Tuning an antibody Fv against a CBS domain protein

A lone tryptophan sits on a helix of our target, a CBS domain-containing protein from Haloarculaceae. Beside it run largely hydrophobic strands and loops rich in acidic residues.

Here is the target: MTETAVEEIMTTPVLTVAPDETLSDAAWAMRDTAIKSVAVIDADCEPVGILTSTDFVQLAADDVDPSETTVEERMTTTVETIGPDATVSEAATYLLDSGFNHIPVVDGDVVGILTTTDILRHTASTAPA

And here is our starting antibody Fv: VH: EVQLVESGGGLVQPGRSLRLSCTASGFSVKHYFMDWVRQAPGKGLEWVAEIQSIYYGSHTEYAESVKGRFTISRDDSKSIVYLQMNSLRTEDTALYYCTRIFQLISGRRIIYYMKVWGKGTTVTVSS VL: DIQMTQSPSSVSASVGDRVTITCRASQSVSFVLNWYQQKPGKAPKLLIYKASTLFSGVPSRFSGSGSGTDFTLTISSLQPEDFASYFCQQTYSYPWTFGGGTKVEME

In silico complex, binder last:
């Protein structure tokens, strides 16, 4: 049913950020590139989290100063990644089972982020009449 | 295991052409900015050319010293990066490295660094 | 083009010595400066990016500092495996440019 590979529908380009960068700097980069999510990577370039535009809504609700708060303080911590050749069906199963809305796609380094929205968009475009 | 292996170097006369190949294993080159960097015998490093990932439109950039003579390209299905070197000059004599670029946001800028290097292939241009 | 000037071009040192290498940019490159180590007959490898951030597996005796136009790589206590050439690189704007290199050799 879904032999489509994750890399065909994943969110790209991906931006990466270190955990100790400020939320203000991350927000500037996301706005300037019109990217709604970034992968957070450690010094080994391993994904450790994801930061999204939605996280900034929560910051505003919490009255947090983004210039004095780090990405790692507000990121969603990740424990799993997926390869670009994995199927959309495999990715959908993971996201459903985990309750996460995002997963980093890794081909050596992080090359994209797959979202539940990406999967829904793909499913809507391929659904039978 | 991530690896880059360059090939295609050799001895050529000035004015001739040569094509270098960079074969990647453990990853797909289409996902990355990929660069060529050269090092003349006993000299420092000189950036030569870059091809950006498919997600950035596969745009290319060149050092002024090679612009118009060298062309970087990519075969995504074979995961190979090429450097076509035309109108070679003696000053093009160098060890040519293929590199894979990493991008990181810092201070509202994107920084780039050469995380993975091949072992190089030697080009000698002399009569 | 942004030119990177490295000094000294070479330094003779003994194990245990503190070694300082400087890199000057012809115009500001902010913090967008990398340091690479190249041992004889080997490809370069990344030591430091973002002027001062150590890459994975790089010993803490290496440190980087500076911003704008003036940058420094310091080896606090030279070890036998640190005899190599060192290069700075800016990736602030195309074309990417490297310093001329500094060879650290055994006295």

Numbering is sequential along each chain. Binder residues carry the label VH or VL, and unlabelled residues are the target's. Each round mutates the best design so far, which we call the working design. All structures and binding effects here are computed, and only experiments could confirm them.

Round 1. We begin with VH Tyr32Arg in CDR-H1, where the tyrosine hydrogen-bonds to the target backbone at Asp107 and Asp109 and rests against Asp109 and Val111. Predicted binding worsens sharply. The complex can no longer be modelled reliably, which suggests that nearby acids do not make positive charge a substitute for the ring's fit.

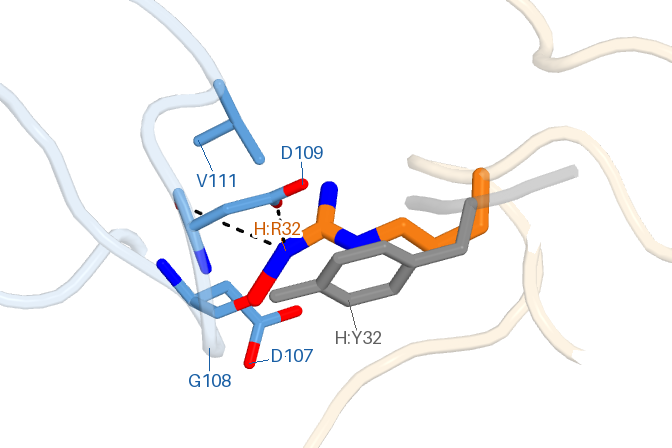
VH Tyr32Arg beside target Asp107, Asp109 and Val111, with the old side chain gray, the new one orange and the target's residues blue. Throughout, dashed lines are the polar contacts of just the one model drawn; the description keeps to bonds found in a majority of the models.

Round 2. VH Phe102Val shrinks a CDR-H3 side chain that lies against target Ile41 and Asp109. If it is introduced, binding is expected to weaken greatly. No dependable bound structure emerges, perhaps because in this background the loop needs the support of a larger side chain.

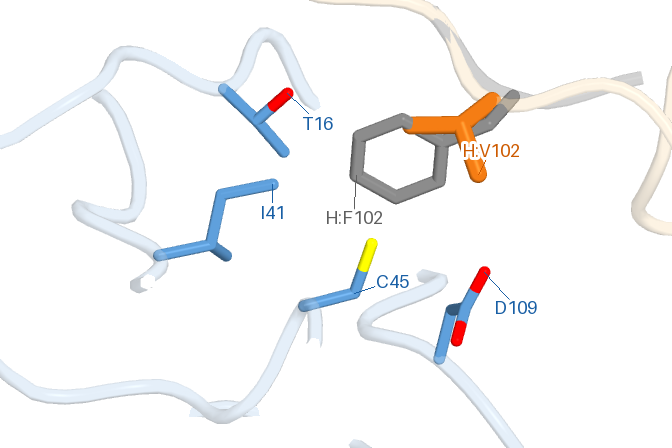
VH Phe102Val with target Thr16, Ile41, Cys45 and Asp109.

Round 3. VL Tyr49Trp enlarges a framework residue that has no consistent contact with the target. Once it is introduced, the Fv is predicted to become a much weaker binder. Its placement is now uncertain, and no direct contact explains the loss.

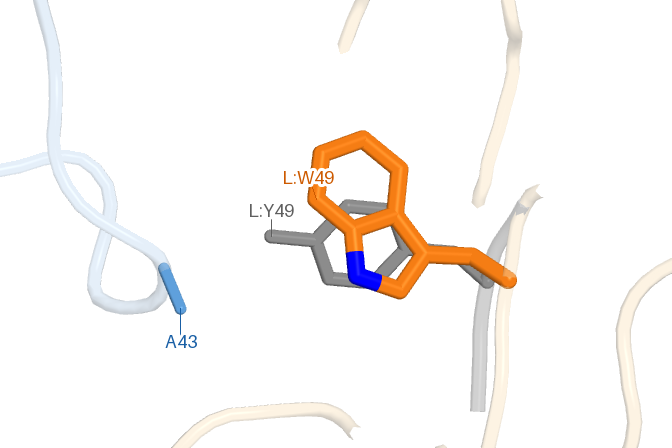
VL Tyr49Trp near target Ala43.

Round 4. Now take VH Tyr32Asn/VH Arg108Thr/VL Phe55Trp. The tyrosine holds the target's Asp107 loop, the CDR-H3 arginine lies on Asp25 and the lone tryptophan, Trp28, and the CDR-L2 phenylalanine grazes Cys45. In the model, this variant looks like a far worse binder than the working design. It has no trustworthy docked structure, and we cannot apportion blame among the mutations.

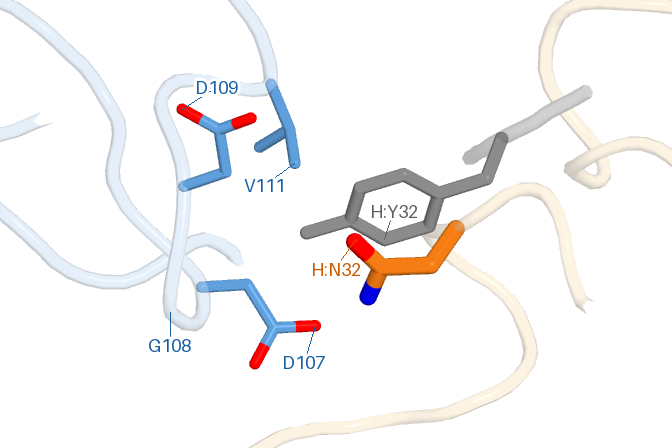
VH Tyr32Asn with target Asp107, Asp109 and Val111.

Round 5. VL Ser56Phe replaces a CDR-L2 serine that hydrogen-bonds to target Asp44. Seemingly, the variant's computed affinity is about that of the working design, so the serine stays. The ring leans on Asp44, and that packing may offset the missing bond.

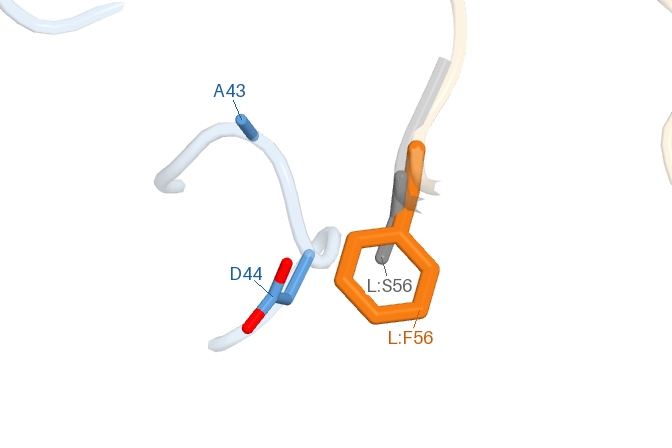
VL Ser56Phe beside target Ala43 and Asp44.

Round 6. VH Ser106Lys changes a CDR-H3 serine hydrogen-bonded to target Glu21. Modelled binding worsens. The lysine forms a salt bridge with Glu21, but VL Lys50 loses its own, so the new charge probably competes for a partner already taken.

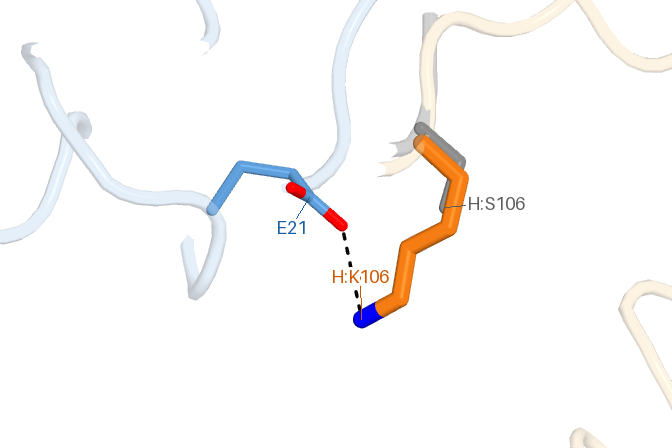
VH Ser106Lys next to target Glu21.

Round 7. VH Arg108Tyr puts a ring where the arginine meets target Asp25 and Trp28. With this mutation in place, binding is expected to weaken. The tyrosine keeps both contacts and adds Ser24, while the backbone hydrogen bond of VH Gly107 moves from Glu21 to Asp25. That shift, or the loss of positive charge beside an acid, may outweigh the extra packing.

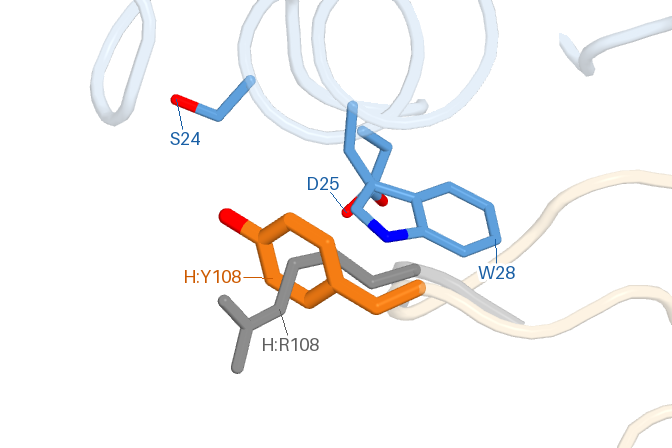
VH Arg108Tyr with target Ser24, Asp25 and Trp28.

Round 8. VH Phe102Leu exchanges the ring against target Ile41 and Asp109 for a branched chain. The Fv becomes neither a tighter nor a weaker binder in the prediction, and the mutation is dropped. Leucine touches Cys45 and Asp109, apparently an adequate stand-in, although contacts elsewhere with Met10 and Asp25 lapse.

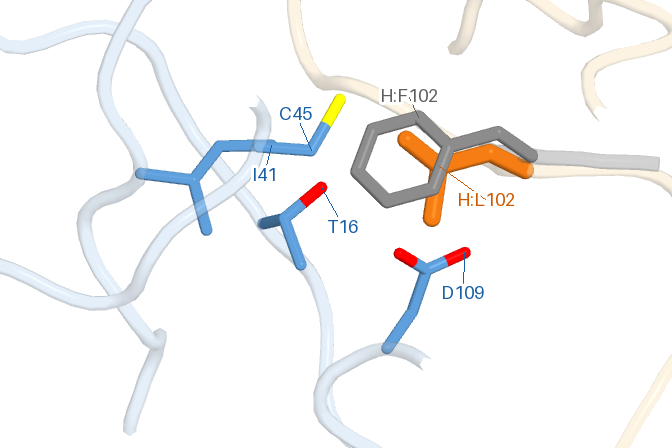
VH Phe102Leu among target Thr16, Ile41, Cys45 and Asp109.

Round 9. Consider VH Phe102Val/VH Tyr113Trp/VL Val29Ile. The phenylalanine sits against target Ile41 and Asp109, the CDR-H3 tyrosine brushes Cys45, and the CDR-L1 valine makes no lasting contact. As computed, this variant looks like a better binder, and it becomes the working design. VH Val102 now touches Cys45, VH Trp113 still only brushes it, and VL Ile29 has no steady partner. Meanwhile, VH Lys115 gains a hydrogen bond to the Asp44 backbone, and VL Ser56 meets Ala43. Since VH Phe102Val alone fared badly, one or both companions presumably compensate, perhaps by resettling the loops.

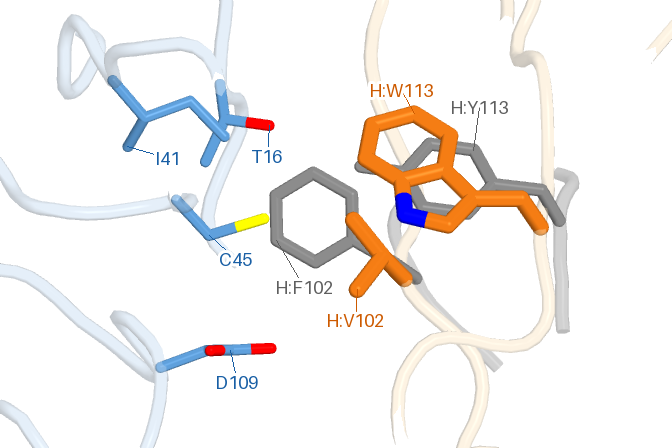
VH Phe102Val/VH Tyr113Trp with target Thr16, Ile41, Cys45 and Asp109.

Round 10. VL Phe55Met replaces a ring that now rests on target Ala43. Predicted affinity seems about the same, and the working design stands. Methionine scarcely reaches Ala43, suggesting that this contact contributes little.

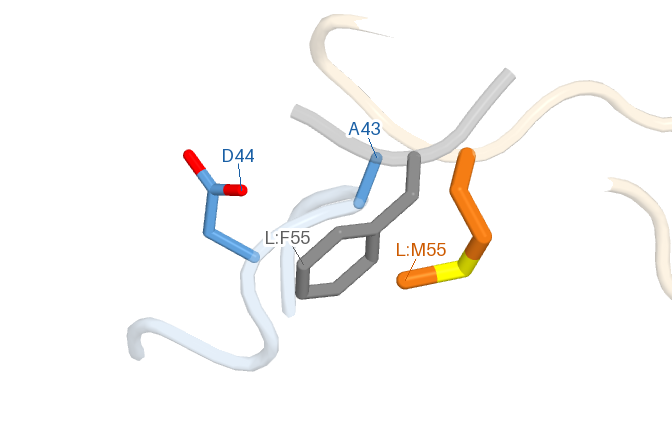
VL Phe55Met near target Ala43 and Asp44.

Round 11. Next comes VH Ser28Arg/VH Tyr55Leu/VH Ser106Ala. The CDR-H1 serine bonds through its backbone to target Asp107, the CDR-H2 tyrosine covers Met10, Thr12 and Pro13, and the CDR-H3 serine bonds to Glu21. Computed binding worsens greatly. The arginine adds salt bridges to Glu7 and Asp85, but the leucine keeps only Thr12, the alanine hardly meets Glu21, and VH Lys115 loses its bond to Asp44. The losses plausibly outweigh the new bridges, though we cannot single out one mutation.

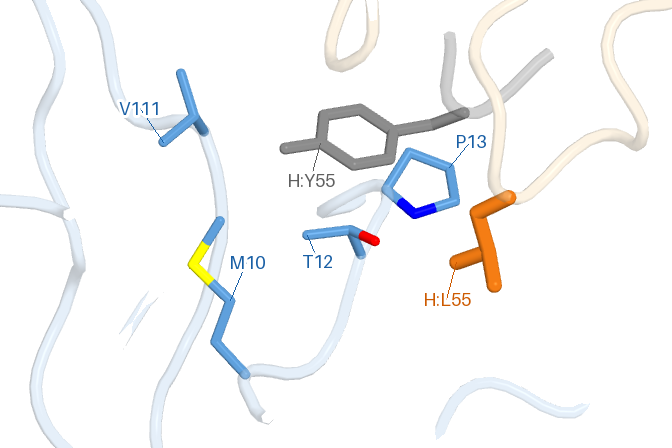
VH Tyr55Leu with target Met10, Thr12 and Pro13.

Round 12. VH Gly107Phe adds a side chain where the CDR-H3 backbone hydrogen-bonds to target Glu21. If it is introduced, binding is predicted to weaken greatly. The bond survives and the ring reaches Asp25, so the contacts do not explain the drop. Possibly the loop needs glycine's backbone freedom.

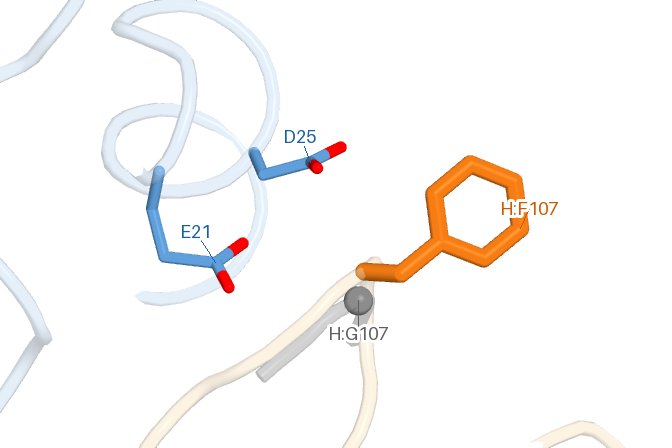
VH Gly107Phe beside target Glu21 and Asp25.

Round 13. VH Lys115Trp replaces a CDR-H3 lysine that forms a salt bridge with target Asp109, bonds to the Asp44 backbone and touches Cys45. The modelled Fv becomes a much weaker binder. Tryptophan keeps only the Cys45 contact, and VH Tyr55 slips off Pro13. The lost charge pairing is a likely cause.

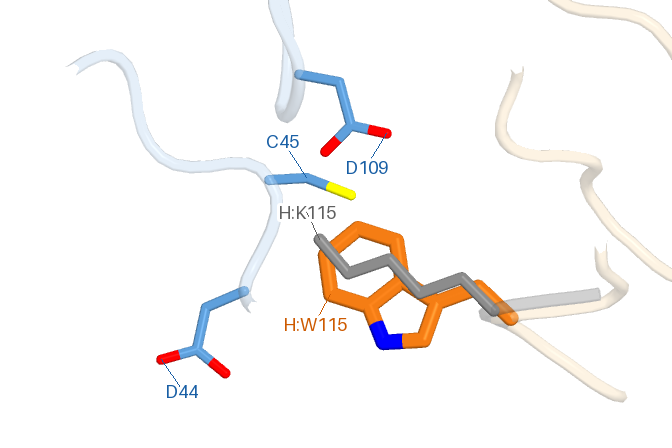
VH Lys115Trp with target Asp44, Cys45 and Asp109.

Round 14. VH Val102Phe returns the original ring to a spot where valine touches only target Cys45. In the prediction, this variant looks like a better binder than the working design, and we carry it forward. The ring spans Thr16, Ile41, Cys45 and Asp109, and VH Ile110 picks up Leu15. Fuller packing seems to outweigh the losses, which include hydrogen bonds from VH Ser106 to Glu21 and from VH Lys115 to Asp44.

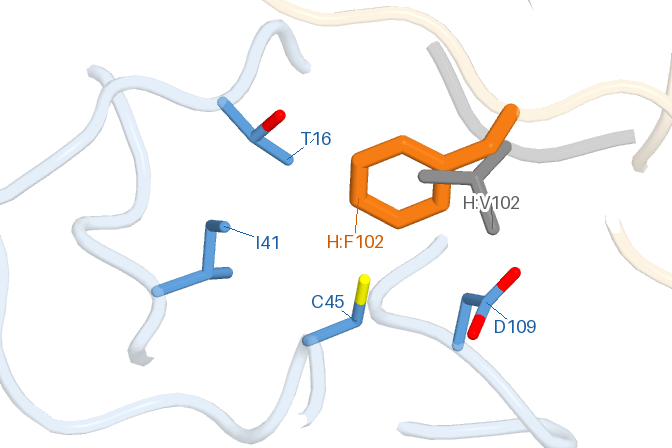
VH Val102Phe among target Thr16, Ile41, Cys45 and Asp109.

Round 15. VH Phe102Ile swaps that ring, lying across target Thr16, Ile41, Cys45 and Asp109, for a beta-branched chain. Seemingly, the variant's computed affinity is lower than the working design's. Isoleucine misses Thr16 and Ile41, and VH Arg108 loses a salt bridge to Asp25, although VL Lys50 gains one to Glu21. Leucine was tolerated with the same partners as isoleucine, so branching or the changed background may matter.

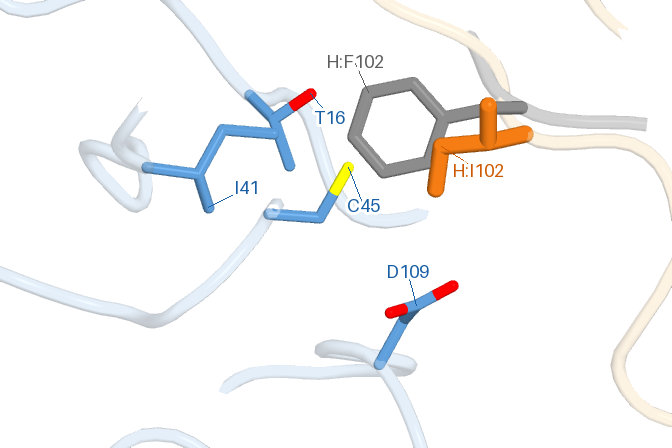
VH Phe102Ile with target Thr16, Ile41, Cys45 and Asp109.

Round 16. VH His31Arg alters a CDR-H1 histidine that hydrogen-bonds to target Glu7 and Asp107 and nestles against Pro84 and Val111. Predicted binding holds, and the histidine stays. Arginine keeps the packing and turns the bonds into salt bridges, apparently an even trade.

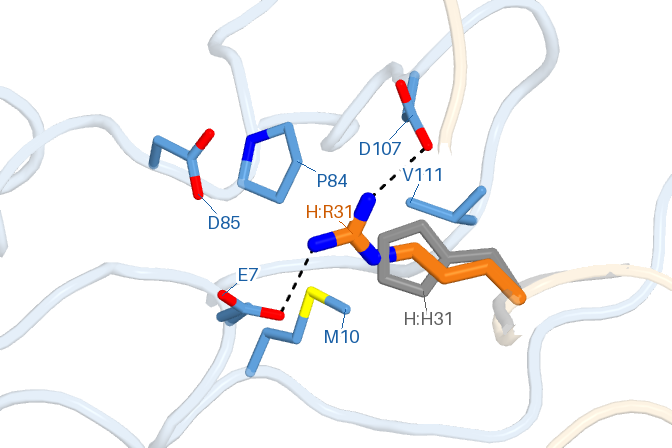
VH His31Arg with target Glu7, Pro84, Asp107 and Val111.

Round 17. VH Tyr32His puts a smaller ring where tyrosine bonds to the target backbone at Asp107 and Asp109 and lies against Asp109 and Val111. If it is introduced, binding is expected to improve, so it enters the working design. Histidine keeps only the bond to Asp107, while VH Arg100 now settles against Gly108. A compact polar ring may let the loops fit more closely, in a way that the long arginine tried here earlier could not.

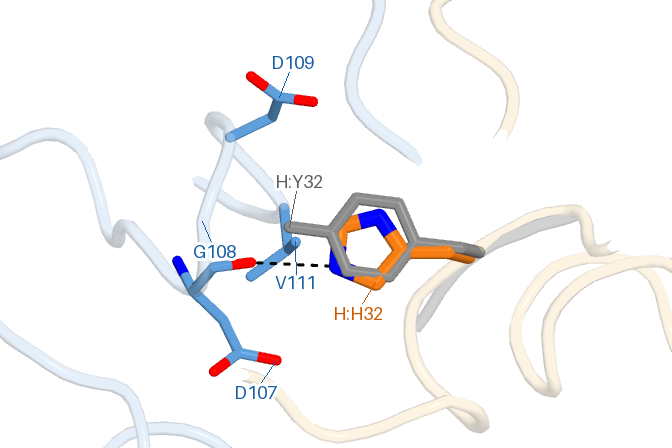
VH Tyr32His beside target Asp107, Gly108, Asp109 and Val111.

That gives us the best design overall, VH Tyr32His/VH Tyr113Trp/VL Val29Ile. It is predicted to bind far better than the start, and its interface is modelled with confidence.

Here is its sequence: VH: EVQLVESGGGLVQPGRSLRLSCTASGFSVKHHFMDWVRQAPGKGLEWVAEIQSIYYGSHTEYAESVKGRFTISRDDSKSIVYLQMNSLRTEDTALYYCTRIFQLISGRRIIYWMKVWGKGTTVTVSS VL: DIQMTQSPSSVSASVGDRVTITCRASQSISFVLNWYQQKPGKAPKLLIYKASTLFSGVPSRFSGSGSGTDFTLTISSLQPEDFASYFCQQTYSYPWTFGGGTKVEME

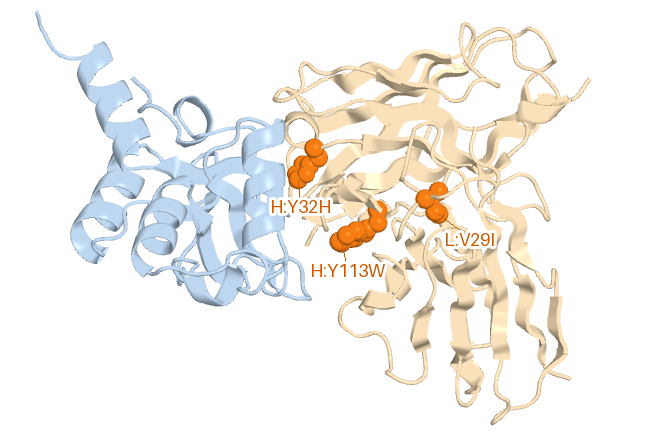
The whole final complex, with the target pale blue, the binder pale orange and the side chains that differ from the start as orange spheres.

So what does this target want? Along its strands, the predictions favor a hydrophobic CDR-H3, with phenylalanine the best residue tried at VH 102. VH Leu104, VH Ile105 and VH Ile110 extend that surface over Leu15 to Val17, with backbone bonds from the loop to Thr16, though none of these was mutated. In CDR-H2, the ring of VH Tyr55 covers the Met10 loop.

At the acidic loop from Asp107 to Asp109, the predictions favor histidine at VH 32, histidine or arginine at VH 31, and the positive charge of VH Lys115, which joins VH Arg100 on Asp109. They also favor arginine at VH 108 against Trp28, and the pair VH Trp113 and VL Ile29, whose separate roles remain unknown.

They argue against bulk at VH 106, VH 107 and VL 49, and against adding positive charge simply because the target is acidic. In these models, a new salt bridge or ring contact is no guarantee of tighter binding, so always ask what it displaces.